# Editing a minibinder against a Leptolyngbya boryana protein

The target is the uncharacterized 14.6 kDa protein in the sodA1 3' region of Leptolyngbya boryana.

Target sequence: MQTLAQMDILVVDDDPDTRDLLRFMLEDEGAIVTVAPNAKEALSLLERELPKLLVSDVAMPEMDGFELIGRVRELPKGETLPAIALTAYAREEDRQAALRSGFNDYLTKPVDPLELIRLVQQYCLAFPPDA

Starting binder: SEVTIRIEFTGDDPEQLRQAIEFILKMAEYWGLEIKVTVEGDTVKITIEGLSPHRAKAIRNYVYIIAMDLGLKVEVKITED

Every structure and outcome here is computed rather than measured, with effects judged by comparing predicted interfaces.

## 1. Trp31Phe

Would I regret ordering Trp31Phe? Probably; predicted binding looks worse than for the starting design, our first reference. In the binder's first helix, Trp31 rests against target Phe24. The smaller ring may reach it less well, but the mutant's placement is too uncertain to tell.

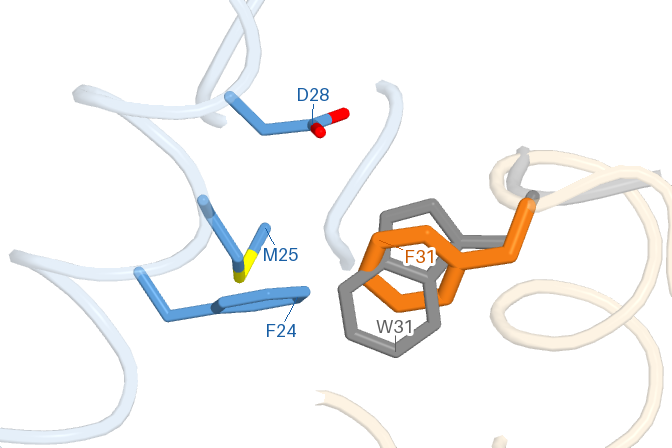
Trp31Phe, with the old side chain gray, the new one orange, and target Phe24, Met25 and Asp28 blue. Only one of the repeated predictions is pictured each time, with dashes for its possible hydrogen bonds; a bond that most other predictions lack is treated as absent in the text.

## 2. Trp31Tyr

What verdict does Trp31Tyr get? Very favorable; predicted binding rises sharply, and this mutant becomes the reference. Tyr31 gives up target Phe24 and only grazes Met25 and Asp28, which hardly explains the gain.

The benefit may be indirect: binder Tyr30 now meets target Met25, while binder His54 contacts target Glu27 and hydrogen-bonds to the Phe24 backbone. Since phenylalanine brings no such gain, the hydroxyl may matter.

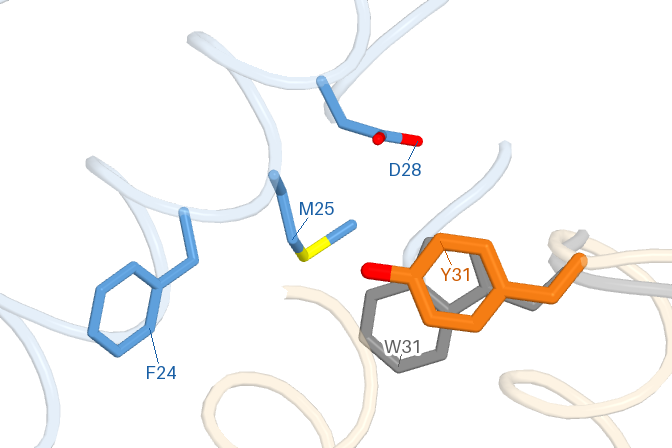
Trp31Tyr beside target Phe24, Met25 and Asp28.

## 3. His54Leu

Is the His54Leu mutant a weaker or stronger partner? Much weaker, the prediction suggests. At this second-helix position, leucine still touches target Phe24, but its hydrocarbon side chain cannot make histidine's hydrogen bond, and the target Glu27 contact disappears. Binder Asn61 and Ile65 also lose target Leu21, suggesting a disturbance along the helix.

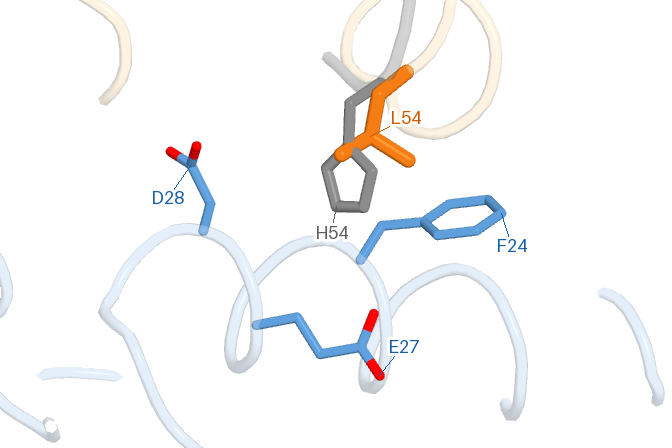
His54Leu with target Phe24, Glu27 and Asp28.

## 4. Phe23Asp

Is Phe23Asp an upgrade over the reference? No, it's a steep downgrade in predicted binding. Phe23, in the binder's first helix, lies against target Pro110, and the mutant has no reliable docked position. Proline's nonpolar ring likely suits an aromatic neighbor better than a short, charged one.

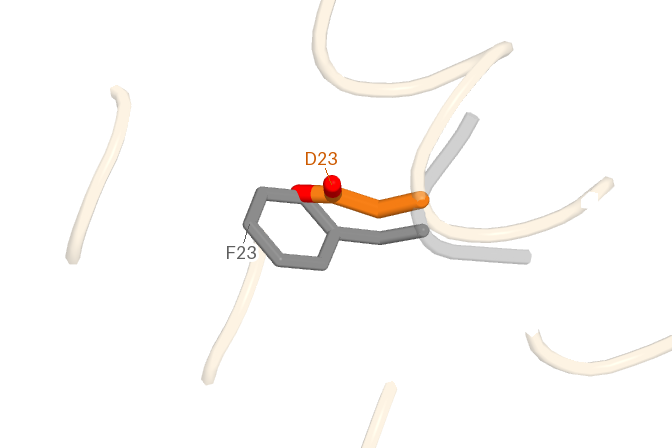
Phe23Asp, with the old binder laid onto the new pose and no target residue close enough to draw.

## 5. His54Arg

Would His54Arg bind any differently from the reference? Yes, far more weakly, as modelled. Arginine keeps the hydrogen bond to target Phe24's backbone and adds a salt bridge with Glu27. However, both it and binder Ala58 stop packing against Phe24, and binder Asn61 loses its hydrogen bond to target Asp17's backbone. The charge pair apparently cannot repay those losses.

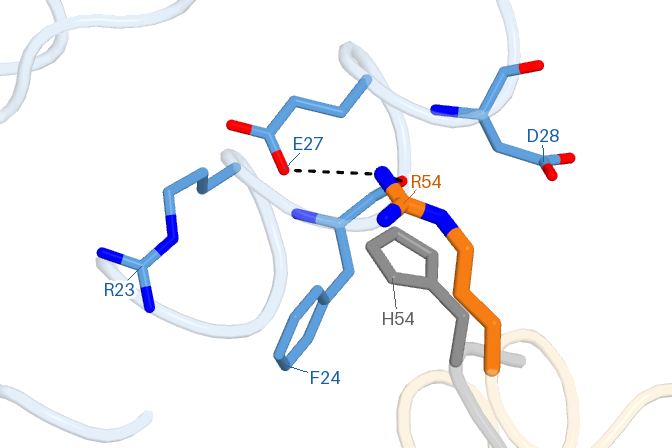
His54Arg among target Arg23, Phe24, Glu27 and Asp28.

## 6. His54Val

Does His54Val reduce affinity? Yes, predicted affinity falls a long way. Valine cannot reproduce histidine's hydrogen bond and may be too short to span target Phe24 and Glu27, though no dependable arrangement emerges to check this against.

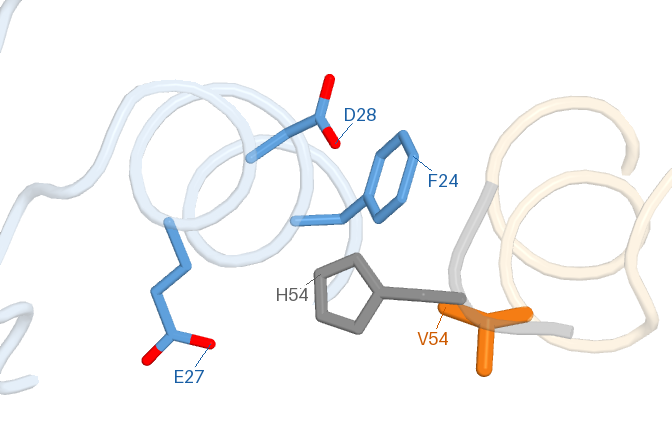
His54Val near target Phe24, Glu27 and Asp28.

## 7. His54Ile

Is His54Ile something I'd regret ordering? No, it improves predicted binding and joins Tyr31 in the reference. Isoleucine forfeits the hydrogen bond but lies across target Phe24, Glu27 and now Asp28. Binder Met27 gains target Met25, while binder Ala58 loses target Phe24.

Shape seems to count for more than greasiness alone: isoleucine is longer than valine and branches closer to the backbone than leucine.

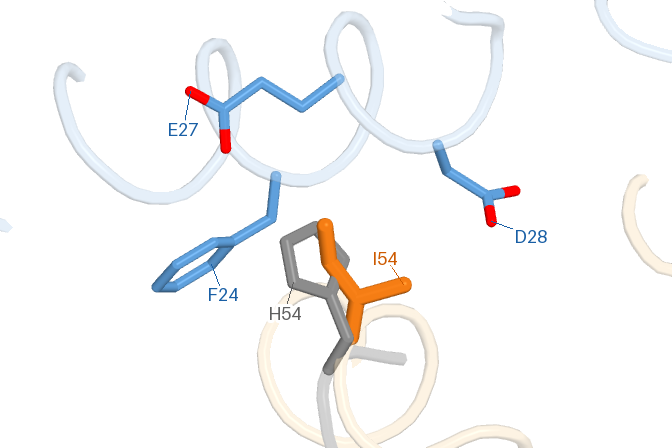
His54Ile alongside target Phe24, Glu27 and Asp28.

## 8. Phe23Val + Met68Arg

What is the verdict on Phe23Val + Met68Arg? Strongly unfavorable; computed binding drops. Valine only brushes target Pro110, where phenylalanine sat snugly. In the binder's second helix, Met68 had no consistent partner, whereas Arg68 forms a salt bridge with target Asp15 and a hydrogen bond to Thr18.

Binder Met27 and Tyr30 also lose target Met25. Poorer packing may outweigh the polar gains, but neither edit is tested alone.

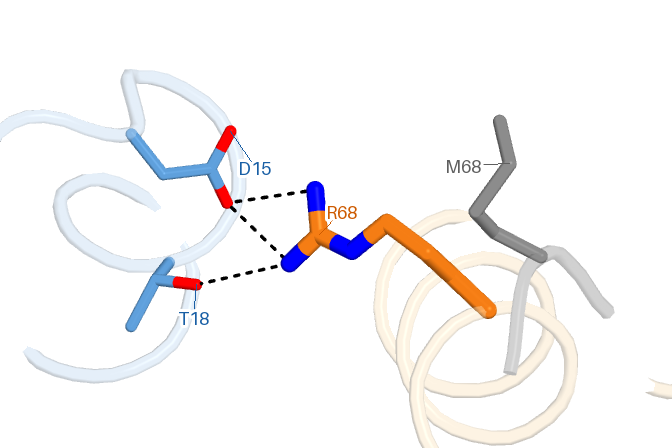
Met68Arg with target Asp15 and Thr18.

## 9. Lys26Met

Does Lys26Met make a weaker or stronger partner? A far weaker one, by prediction. Lys26, in the binder's first helix, forms a salt bridge with target Asp112. With uncharged methionine the binder finds no convincing placement, suggesting that this charge pair helps position the helix.

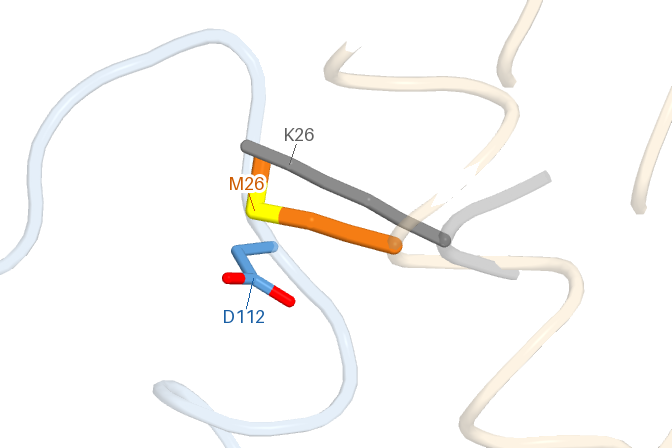
Lys26Met and target Asp112.

## 10. Tyr30Ile + Met68Arg

Is Tyr30Ile + Met68Arg an upgrade? No, it's a large predicted downgrade, with no trustworthy bound structure. The binder's first-helix Tyr30 covers target Met25, Pro113, Leu114 and Ile117 and hydrogen-bonds to Glu29, while binder Met68 has no steady contact to lose. Isoleucine lacks both ring and hydroxyl, a plausible cost, although Arg68 could also contribute.

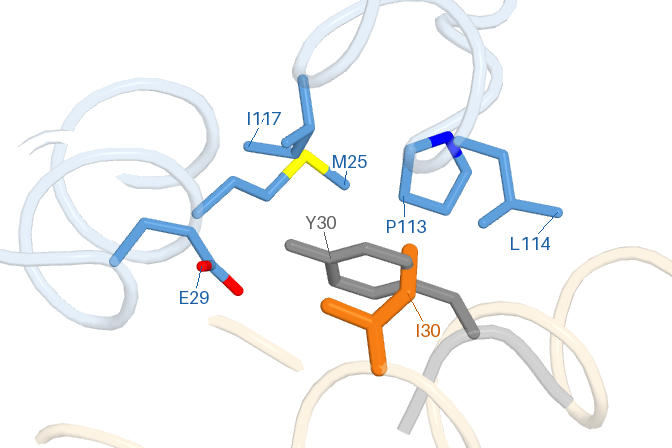
Tyr30Ile amid target Met25, Glu29, Pro113, Leu114 and Ile117.

## 11. Asn61His + Met68Lys

Would Asn61His + Met68Lys change how tightly the binder holds on? Yes, it is expected to bind more strongly, and both edits enter the reference. Binder Asn61, in the second helix, touched target Leu21 and hydrogen-bonded to Asp17's backbone. Histidine's larger polar ring bonds to target Asp17 and spreads over Asp17, Asp20, Leu21 and Phe24.

Lys68 turns an idle binder position into a salt bridge with target Asp15, and binder Tyr64 gains contact with target Asp17. Either edit, or both, could be responsible.

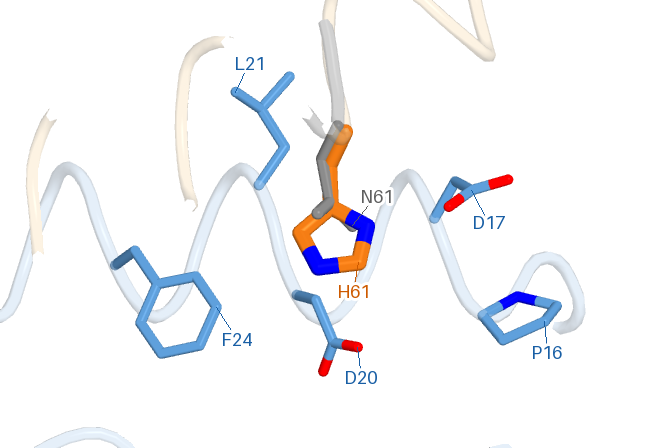
Asn61His with target Pro16, Asp17, Asp20, Leu21 and Phe24.

## 12. Ala58Phe + Ile65Glu

Does Ala58Phe + Ile65Glu lower affinity? Yes, modelled affinity plunges, and the docking becomes uncertain. Along the binder's second helix, Ala58 skims target Leu21, Phe24 and Met25, while Ile65 nestles among target Asp17, Thr18, Leu21 and Pro110. Phenylalanine may crowd the interface, and glutamate may bury a charge beside an acidic neighbor; the effects cannot be separated here.

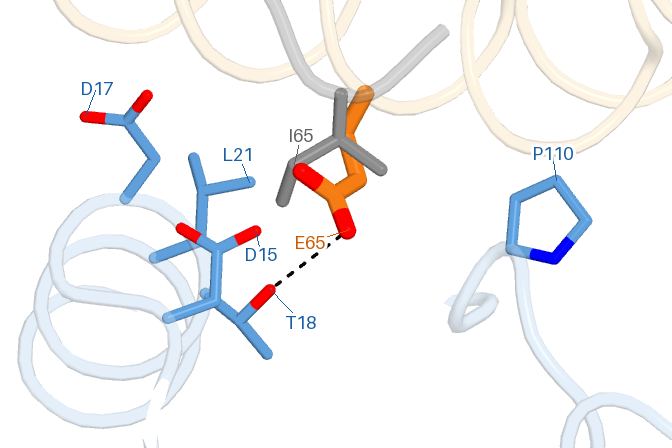
Ile65Glu among target Asp15, Asp17, Thr18, Leu21 and Pro110.

## 13. Tyr31Thr + Lys68Met

Would I be sorry to order Tyr31Thr + Lys68Met? Yes; predicted binding is far worse, with no clear binding arrangement. Small threonine replaces the ring that lightly touched target Met25 and Asp28, and methionine removes the charge paired with target Asp15. Earlier references tolerate Met68, which casts suspicion on Thr31 without isolating it.

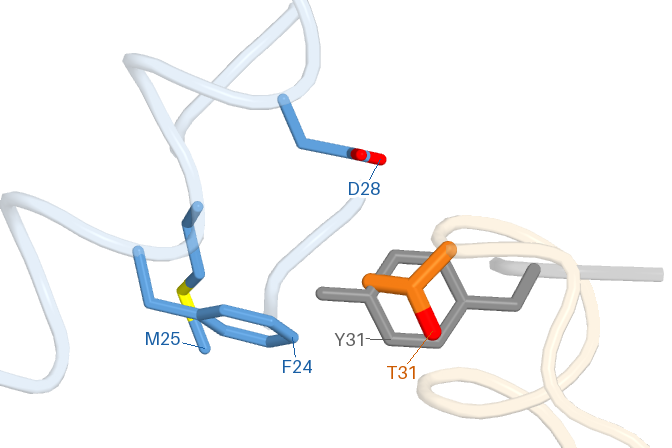
Tyr31Thr beside target Phe24, Met25 and Asp28.

## 14. Lys68Met + Asp69Lys

How should we judge Lys68Met + Asp69Lys? Very unfavorably; predicted binding falls heavily. In the reference, binder Lys68 pairs with target Asp15, and its second-helix neighbor Asp69 touches target Pro110. Moving the positive charge along by a residue may turn it away from Asp15, but the mutant's geometry is too doubtful to confirm that or blame one edit.

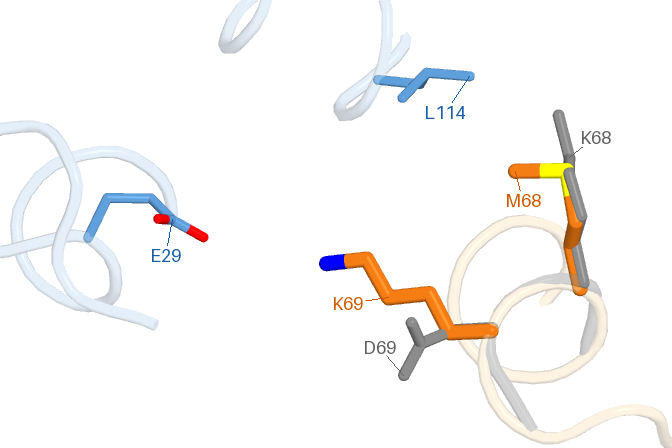
Lys68Met + Asp69Lys, with the old binder laid onto the new pose and target Glu29 and Leu114 drawn.

## 15. Asp69Tyr

Is the Asp69Tyr mutant a weaker or stronger partner? Slightly stronger in the prediction, so the edit is kept. Tyrosine contacts target Pro110 as aspartate did, and binder Ile66 now reaches that proline too. An aromatic face plausibly suits this nonpolar spot a little better than a carboxylate.

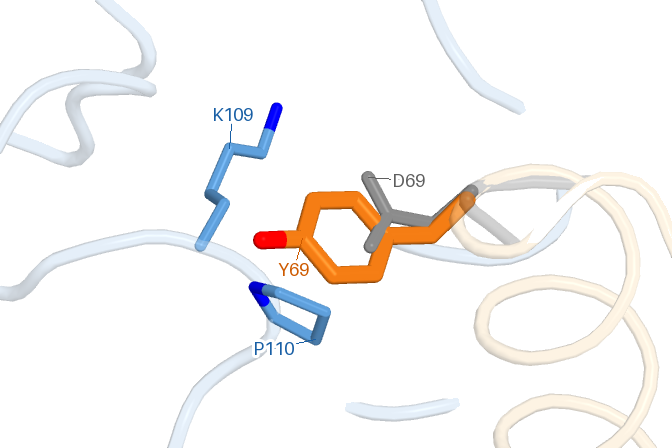
Asp69Tyr with target Lys109 and Pro110.

## The resulting design

The best design carries Trp31Tyr + His54Ile + Asn61His + Met68Lys + Asp69Tyr. Its interface is confidently modelled, and its predicted binding is far better than the start's.

Final binder: SEVTIRIEFTGDDPEQLRQAIEFILKMAEYYGLEIKVTVEGDTVKITIEGLSPIRAKAIRHYVYIIAKYLGLKVEVKITED

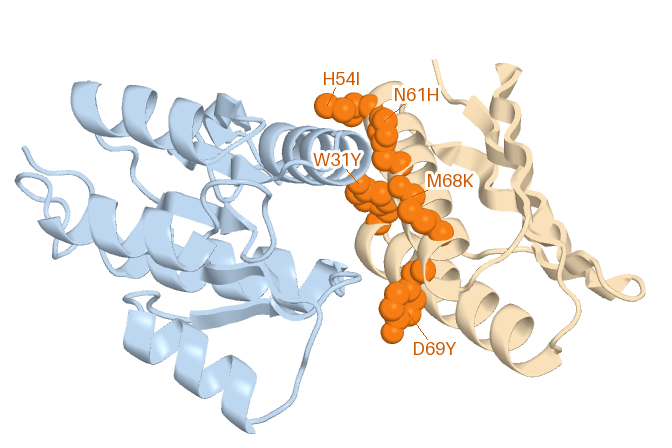
The final complex, with the target pale blue, the binder pale orange, and side chains that differ from the start as orange spheres.

## What this target wants

On the binder's first helix, the predictions favor aromatic Phe23 against target Pro110, positive Lys26 opposite target Asp112, and Met27 and Tyr30 over the nonpolar patch around target Met25 and Pro113. Tyrosine is the preferred ring at binder position 31, despite little direct contact.

On the second helix, they favor Ile54 against target Phe24, His61 together with Lys68 along the target's acidic stretch from Asp15 to Asp20, and, mildly, Tyr69 on target Pro110. The interface also retains binder Arg55 paired with target Asp28, and binder Tyr62 and Ile65 on target Leu21.

The predictions argue against aspartate at binder position 23, methionine at 26, and leucine, valine or arginine at 54. Shrinking the rings at 23, 30 or 31, adding bulk at 58, or introducing Glu65, Arg68 or Lys69 also looks risky, though that evidence comes only from paired edits. New salt bridges appear to be a poor trade when packing around target Phe24, Met25 or Pro110 is lost alongside them.